User: The target is an ArsR family transcriptional regulator from Burkholderiaceae, and the binder is a nanobody.

Target sequence: MNLALAILKTLEENKSPHLSEFDIEGALKNAFDLSNRSVGYHLNLLADANLVRSMGTDWRLTWDGHEFLKSATPNAFEDT

Starting nanobody, numbered straight along the chain: QVQLVETGGGLVQPGGSLRLSCTASGFTIERKLMTWYRQAPGKQRELVAVILEGAGLINYTDSVRGRFTISRDNTKNMVYLQMNSLKPEDTAVYYCNVFRDSSWGQGTQVTVSS

Predicted structure:
């Protein structure tokens, strides 16, 4: 699983509707070798594609982000 | 005028290869989530591959993983799908699009048959 997909899944699966970059880094540091800008860099590119949105210091999935995750897994393809 | 034009389809034997091209005009593909879909006769259109370059987001449906490769050339404003080890079940019309865009091009026919 690449880092960008892991960020999207972290935002989908959390108990809060939004997470800070620090929270996302904490969730993924054991699975990825994170640099000081790797999560933030990916968040901005995902935002350009309208998959996430900045909410001050926090980030959330957009509706398009949720729909992308439904389509990007084997179960999502079966549901389409 | 915004357009996506798919080319490179054809008739090929099982085990063969094809490279599909998607030429975008009227917008730039850079920083867009670009996709390939396919639709077999009588079936719903299905997502095959996605690319958001820069973010490293490249993914495939399981049935093509390891056989197909999506790529892009931002300077030519093109997206590609390299299809190797083709199987009869890959027979479909292939479409390129921006993720969640409702407009579809004509597509390009891929037929895998002995």
């Amino acid at each position: 699983m690449n880092l960008a997909l892991a960020i999207l899944k972290t935002l989908e699966e959390n108990k809060s509707p939004h997470l800070s970059e620090f929270d996302i880094e904490g969730a993924l540091k054991n699975a990825f070798d994170l640099s000081n800008r790797s999560v933030g860099y990916h968040l901005n590119l995902l935002a350009d594609a309208n998959l996430v949105r900045s909410m001050g210091t926090d980030w959330r999935l957009t509706w398009d982000g949720h729909e992308f995750l439904k389509s990007a897994t084997p179960n999502a393809f079966e549901d389409t | 005028q915004v357009q996506l034009v798919e080319t490179g389809g054809g008739l090929v034997q099982p085990g063969g290869s094809l490279r599909l091209s998607c030429t975008a005009s009227g917008f730039t593909i850079e920083r867009k989530l670009m996709t390939w879909y396919r639709q077999a006769p009588g079936k719903q259109r299905e997502l095959v591959a996605v690319i958001l370059e820069g973010a490293g987001l490249i993914n495939y449906t399981d049935s093509v993983r390891g056989r197909f490769t999506i790529s892009r050339d931002n300077t030519k404003n093109m997206v590609y799908l390299q299809m190797n080890s083709l199987k009869p079940e890959d027979t479909a019309v292939y479409y390129c699009n921006v993720f969640r865009d409702s407009s579809w091009g004509q597509g390009t026919q891929v037929t895998v048959s002995s």

Structures and binding verdicts here are all computed; none comes from an experiment.

The first variant carries three CDR2 substitutions: L52->F, L57->W and I58->N. How does it compare with the starting design?

Expert: It is inferior by the score, so the starting design remains the current lead. In that design, the binder's L52 rests against the target's A49 and its L57 against F68, while I58 has no lasting contact. The variant has no reliably predicted placement, so its new contacts can't be read. One possible reason is size: phenylalanine and tryptophan are both bulkier than leucine and may not fit where the leucines sat. The three changes came together, so the blame can't be divided among them.

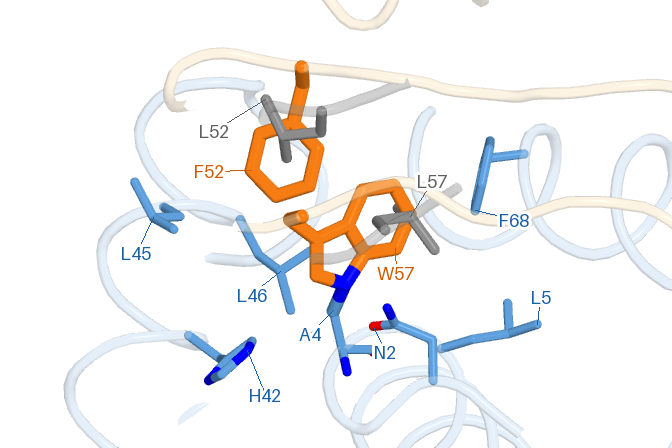
Close-up of L52->F and L57->W near the target's A4, L45 and F68, with the old side chains in gray, the new ones in orange and the target's residues in blue. These views use one predicted model apiece and draw its polar contacts as dashes; the text follows the consensus of the predictions, so the two can differ.

User: Next, a single substitution in CDR1, L33->Y. What happens?

Expert: Computed binding goes down, and L33 stays. This leucine sits against the target's L51 and F68, both hydrophobic. Tyrosine is larger and adds a polar hydroxyl, which may suit that greasy contact less well. That is only an inference, because the model doesn't settle on a dependable position for the variant.

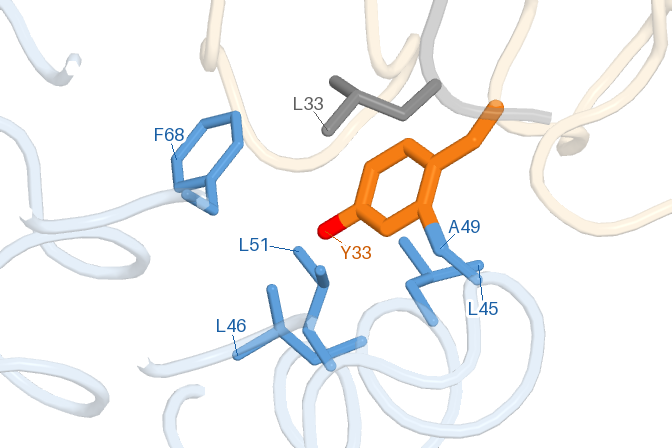
Close-up of L33->Y beside the target's A49, L51 and F68.

User: What about G54->L and A55->S in CDR2 together with R100->H in CDR3?

Expert: This variant is expected to be a weaker binder than the current lead, which is unchanged. Before the change, G54 only grazes the target's Y41 and L45, and A55 sits against L45. R100 does more: it lies along D64 and E67 and forms salt bridges with both. Histidine is shorter than arginine and usually carries less positive charge, so it may pair less well with two acidic residues. The prediction can't confirm this, since the variant's placement is uncertain and the three substitutions were never separated.

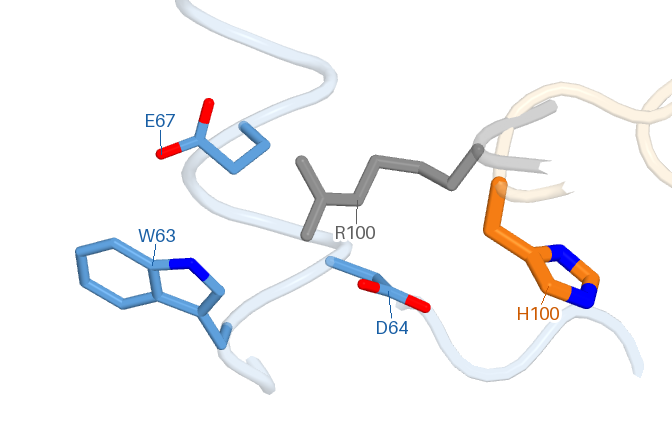
Close-up of R100->H near the target's D64 and E67, with the variant laid onto the earlier design's pose.

User: And L33->P in CDR1 with E53->S and G54->K in CDR2?

Expert: Predicted affinity is lower, so none of the three is kept. L33 again gives up its place against L51 and F68, E53 had no steady partner on the target, and G54 had only slight contact with Y41 and L45. Proline is smaller than leucine and may cover less of the hydrophobic surface. As the variant's pose isn't trustworthy, the share owed to each substitution stays open.

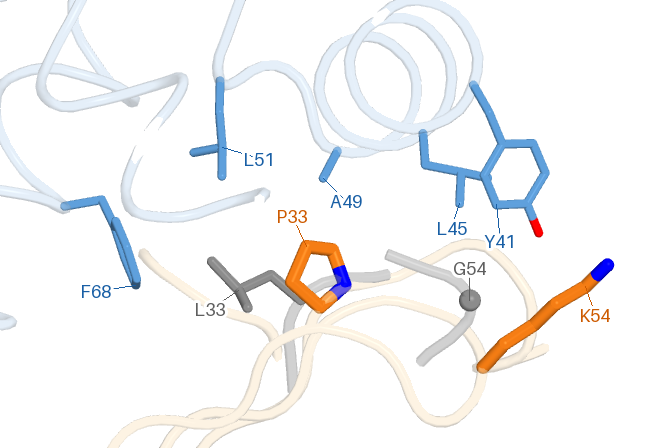
Close-up of L33->P and G54->K near the target's Y41, L45, L51 and F68, with the variant laid onto the earlier design's pose.

User: Try a smaller step at the same CDR2 glycine: G54->A alone.

Expert: The score hardly moves, and the current lead keeps its glycine. Both G54 and A54 touch the target's Y41 and L45 only lightly. The substitution adds a single methyl group at a spot that contributes little contact either way, which fits the flat result.

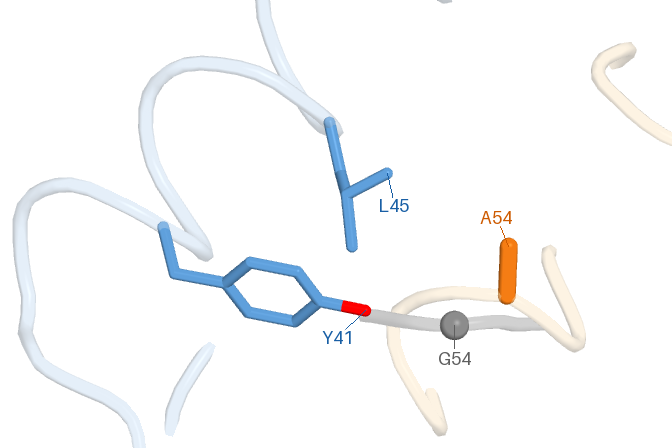
Close-up of G54->A near the target's Y41 and L45.

User: Now CDR3, with F99->V. Does the position need its aromatic ring?

Expert: The variant is predicted to destabilize the complex, and F99 is retained. The phenylalanine reaches four target residues: L51, D64, E67 and F68. Valine is also hydrophobic but much smaller, and it has no ring, so it probably can't cover the same area. The model offers no firm pose for V99, so which of the four contacts would survive is unknown.

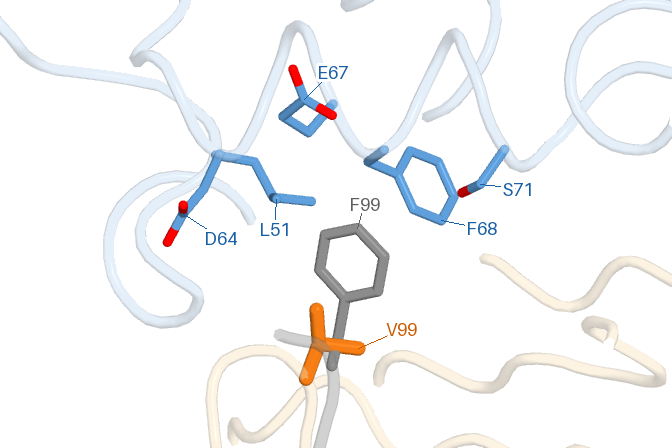
Close-up of F99->V near the target's L51, D64, E67 and F68, with the variant laid onto the earlier design's pose.

User: Back to CDR2 for three neighbours at once: G56->Y, L57->V and I58->L.

Expert: This one is expected to be a much stronger binder, and all three substitutions enter the current lead. G56 had offered only a backbone hydrogen bond to the target's N2. Y56 now rests against N2, A4, H42 and L45, and its side chain hydrogen-bonds to H42 and to the backbone of L3 and A4. V57 gives up L57's contact with F68 but gains a backbone hydrogen bond to N2. L58, where I58 had no steady contact, makes a backbone hydrogen bond to N2 and lies against A4, L5, L8 and F68.

The whole pose shifts as well: L33 trades F68 for A49, and L52 loses A49. The likely gain is that tyrosine can combine ring contacts with hydrogen bonds, which glycine's missing side chain cannot. Still, the trio was scored as a unit, so no single member earns the credit here.

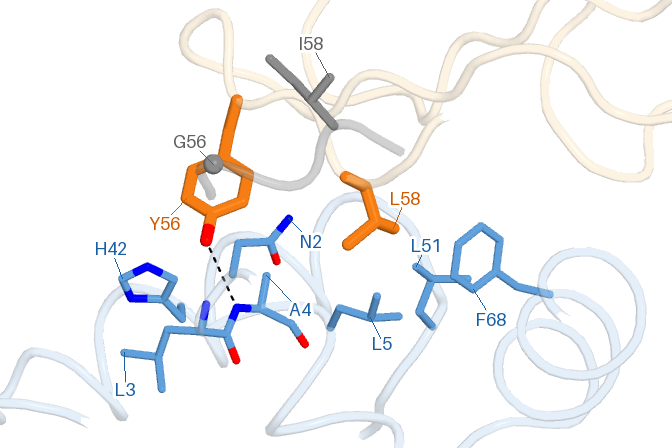
Close-up of G56->Y and I58->L near the target's N2, L3, A4, H42 and F68.

User: On that new lead, what does E53->D in CDR2 do?

Expert: Practically nothing by the score, so E53 stays. In the shifted pose, E53 lies against the target's L45, and D53 makes only a faint contact there. Aspartate keeps the negative charge but is one carbon shorter, which explains the reduced touch. The contact with L45 seems to carry little weight in the prediction.

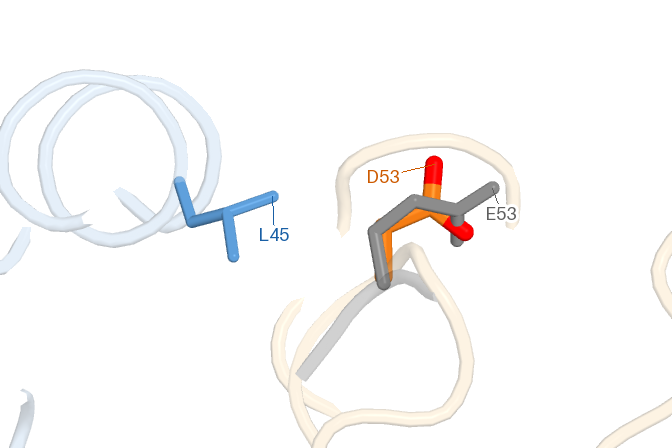
Close-up of E53->D beside the target's L45.

User: What if L33->Q, E53->G and Y56->R are combined?

Expert: Computed binding goes down sharply, and the current lead is unchanged. At this stage L33 sits against A49 and L51, E53 against L45, and Y56 holds its broad set of contacts around N2, A4, H42 and L45. Glutamine puts a polar group where a hydrophobic one had been, and that may be part of the cost. With three substitutions and no dependable pose, the loss can't be assigned to any one of them.

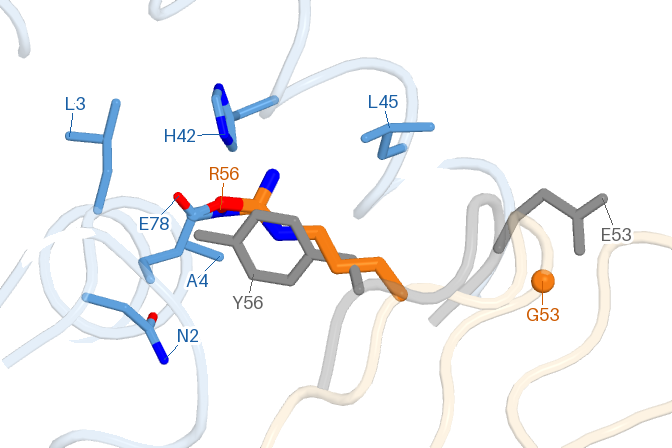
Close-up of E53->G and Y56->R near the target's N2, A4, H42 and L45.

User: R100->G now stands alone in CDR3. How much rides on that arginine?

Expert: A great deal, by this prediction: the variant is far inferior by the score, and R100 is kept. The arginine lies along the target's D64 and E67 and bridges to both acids. Glycine has no side chain and no charge, so it can't form those salt bridges. The variant's exact arrangement is unclear, but this substitution was made alone, so the predicted loss belongs to position 100.

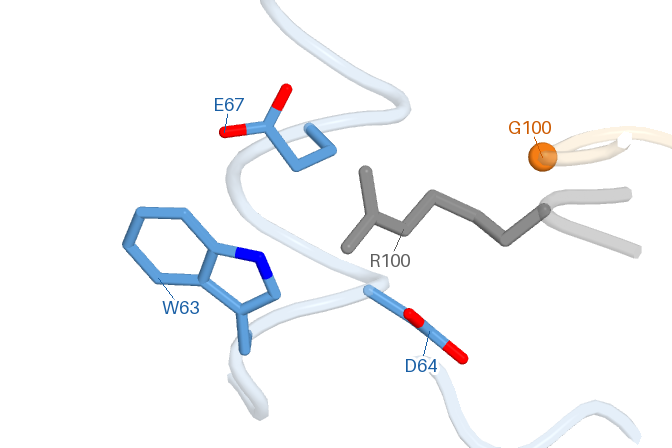
Close-up of R100->G near the target's D64 and E67.

User: Next come R31->K and L33->F in CDR1 with N59->I in CDR2.

Expert: The variant is expected to be a much weaker binder, and nothing from it is carried forward. R31 had been resting against the target's D48, L33 against A49 and L51, and N59 had only passing contact with L5, F68 and A72. Lysine keeps the positive charge, so lost charge is not an obvious explanation. Phenylalanine is bulkier than leucine and may crowd the site, but the three changes are entangled and the predicted pose is unreliable.

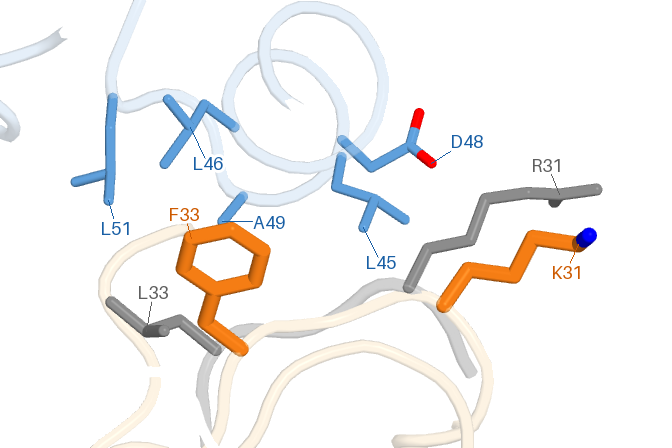
Close-up of R31->K and L33->F near the target's D48, A49 and L51.

User: What about trimming a CDR2 side chain, V50->A?

Expert: Predicted affinity is higher, and A50 joins the current lead. Both valine and alanine contact the target's F68, so the direct contact survives the trim. Elsewhere, L33 regains F68 and lets go of A49. The smaller side chain may leave more room around F68 for its neighbours, though the contact list alone can't prove that.

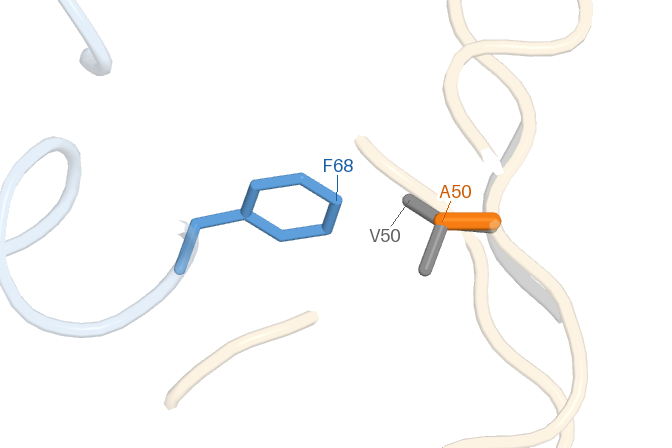
Close-up of V50->A beside the target's F68.

User: Then test the tyrosine by itself: Y56->G.

Expert: The substitution is predicted to destabilize the complex, so Y56 stays. Its ring contacts with N2, A4, H42 and L45 vanish, as do its side-chain hydrogen bonds to N2, to H42 and to the backbone of L3 and A4. G56 only brushes N2. L58 also loses its backbone hydrogen bond to N2 and its contacts with L5 and L8. Two small gains, a backbone hydrogen bond from A55 to N2 and a contact between N59 and A72, don't make up for this in the score. Glycine simply has no side chain with which to replace the tyrosine's contacts, and this time no other substitution clouds the comparison.

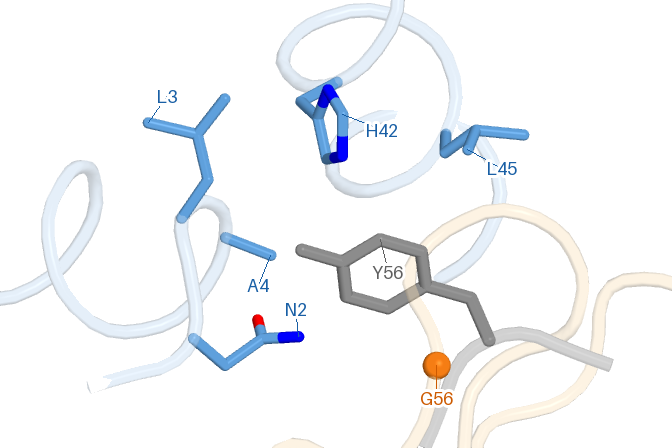
Close-up of Y56->G near the target's N2, L3, A4, H42 and L45.

User: And L58->M, which swaps one hydrophobic CDR2 residue for another?

Expert: By the score it is far inferior, and L58 remains. Methionine keeps the backbone hydrogen bond to N2 and the contacts with A4 and F68, but it touches L46 and L51 in place of L5 and L8. Y56 also loses its side-chain hydrogen bond to N2. Methionine's longer, unbranched chain may fill the space differently, yet these modest contact changes don't fully explain so large a drop.

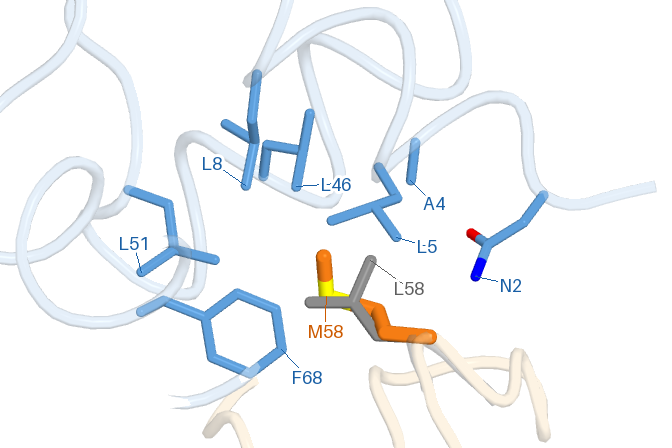
Close-up of L58->M near the target's A4, L5, L8, L46, L51 and F68.

User: A similarly mild substitution in CDR1: L33->I?

Expert: Computed binding falls steeply, and L33 is kept. Isoleucine holds on to L51 but exchanges F68 for A49. Around it, R31 loses its contact with D48, and Y56 loses both its contact with N2 and its side-chain hydrogen bond there, while N59 picks up L5. The two side chains match in size and are both hydrophobic, so the difference in branching is the likeliest culprit.

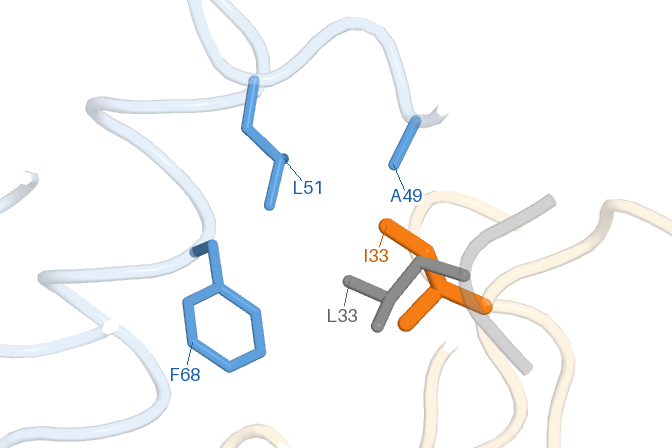
Close-up of L33->I near the target's A49, L51 and F68.

User: Now N59->F, at the end of CDR2.

Expert: This variant is expected to be a stronger binder, and F59 becomes part of the current lead. N59 had been in contact with the target's F68; F59 keeps that contact and adds A72. Y56 loses its side-chain hydrogen bond to N2, but the score still favors the change. A large hydrophobic ring probably suits F68 and A72 better than a polar asparagine does.

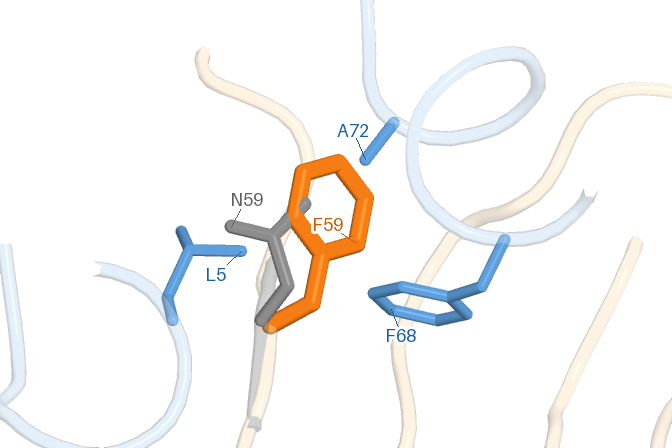
Close-up of N59->F near the target's L5, F68 and A72.

User: Combine Y56->G, L58->S and R100->G. What is left of the interface?

Expert: Far less, and the variant is predicted to bind much more weakly, so the current lead stands. G56 and G100 have no steady contact with the target, which erases the tyrosine's contacts around N2, A4, H42 and L45 as well as the salt bridges to D64 and E67. S58 keeps its backbone hydrogen bond to N2 but loses A4, L5, L8 and F68. The pose shifts: F59 gains L5, L47 loses F68, and V57 loses its backbone hydrogen bond to N2. Small or polar residues have replaced large side chains at all three places, a plausible reason for the collapse, though the shares can't be told apart here.

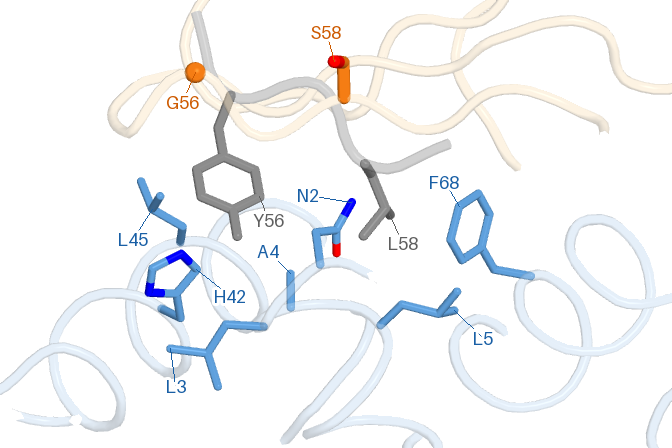
Close-up of Y56->G and L58->S near the target's N2, A4, L5, H42 and F68.

User: And L58->K on its own?

Expert: Predicted affinity is much lower, and L58 stays. The lysine still makes the backbone hydrogen bond to N2, but the contacts with A4, L5, L8 and F68 are gone. The pose moves too: F59 turns to A4 and L5, Y56 gains Y41 but loses its contact with N2 and its hydrogen bond to the backbone of L3, and L47 drops F68. A positively charged side chain is probably a poor match for this hydrophobic patch.

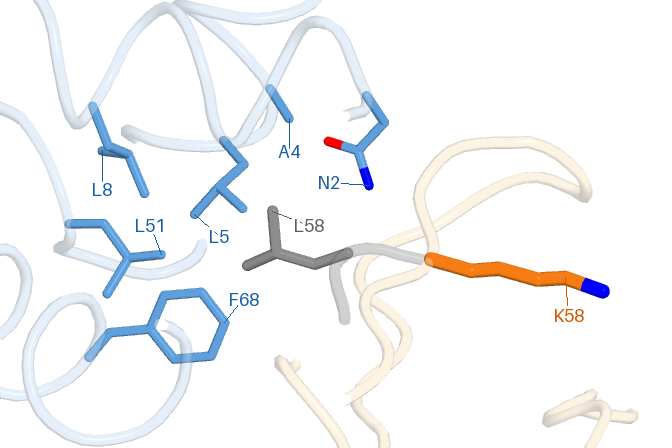
Close-up of L58->K near the target's A4, L5, L8 and F68.

User: Which design comes out on top, and how does it differ from the start?

Expert: The best is the lead that gained F59. It carries five substitutions, V50->A, G56->Y, L57->V, I58->L and N59->F, and is expected to bind far more strongly than the starting design.

Final nanobody: QVQLVETGGGLVQPGGSLRLSCTASGFTIERKLMTWYRQAPGKQRELVAAILEGAYVLFYTDSVRGRFTISRDNTKNMVYLQMNSLKPEDTAVYYCNVFRDSSWGQGTQVTVSS

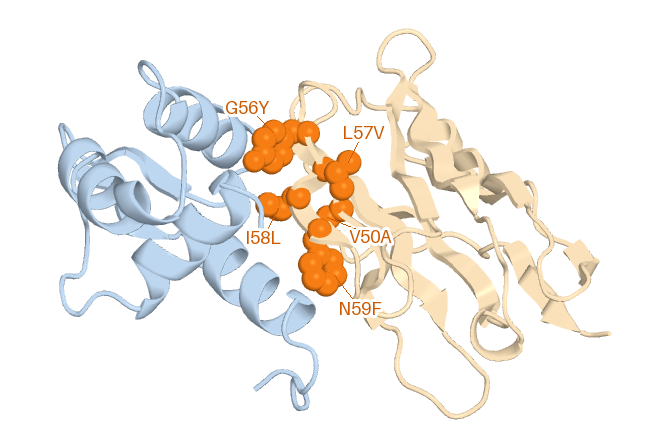
The whole final complex, with the target in pale blue, the binder in pale orange and the side chains that differ from the start as orange spheres.

User: So what does this target want from a binder?

Expert: The predictions favor a hydrophobic core flanked by polar and charged anchors. At the core, the target's F68 is met by the binder's L33, L47, A50, L58, F59 and F99.

Position 33 favors leucine: isoleucine and tyrosine each score worse alone, and proline, glutamine and phenylalanine appear only in losing combinations. Position 58 also favors leucine, set against A4, L5, L8 and F68. Methionine and lysine each cost a lot there, even though both keep the backbone hydrogen bond to N2, so that bond alone is not enough. Position 99 favors a large aromatic over valine. Position 59 gains from phenylalanine; isoleucine was tried only alongside other changes, so it remains unresolved. Position 50 favors a small side chain, alanine over valine.

For the anchors, position 56 favors tyrosine, which reaches N2, A4, H42 and L45 and hydrogen-bonds to H42 and the backbone of L3 and A4. Removing it alone lowers the score. Position 100 favors arginine, facing the acids D64 and E67, and its loss alone is severe. R31 lies near D48, but its own value was never isolated. The same goes for V57, which arrived with Y56 and L58.

Positions 53 and 54 look tolerant of small changes, since E53->D and G54->A barely register. What the predictions advise against is placing charge at position 58, stripping the side chain from 56 or 100, or assuming that one hydrophobic residue can stand in for another at 33 or 58.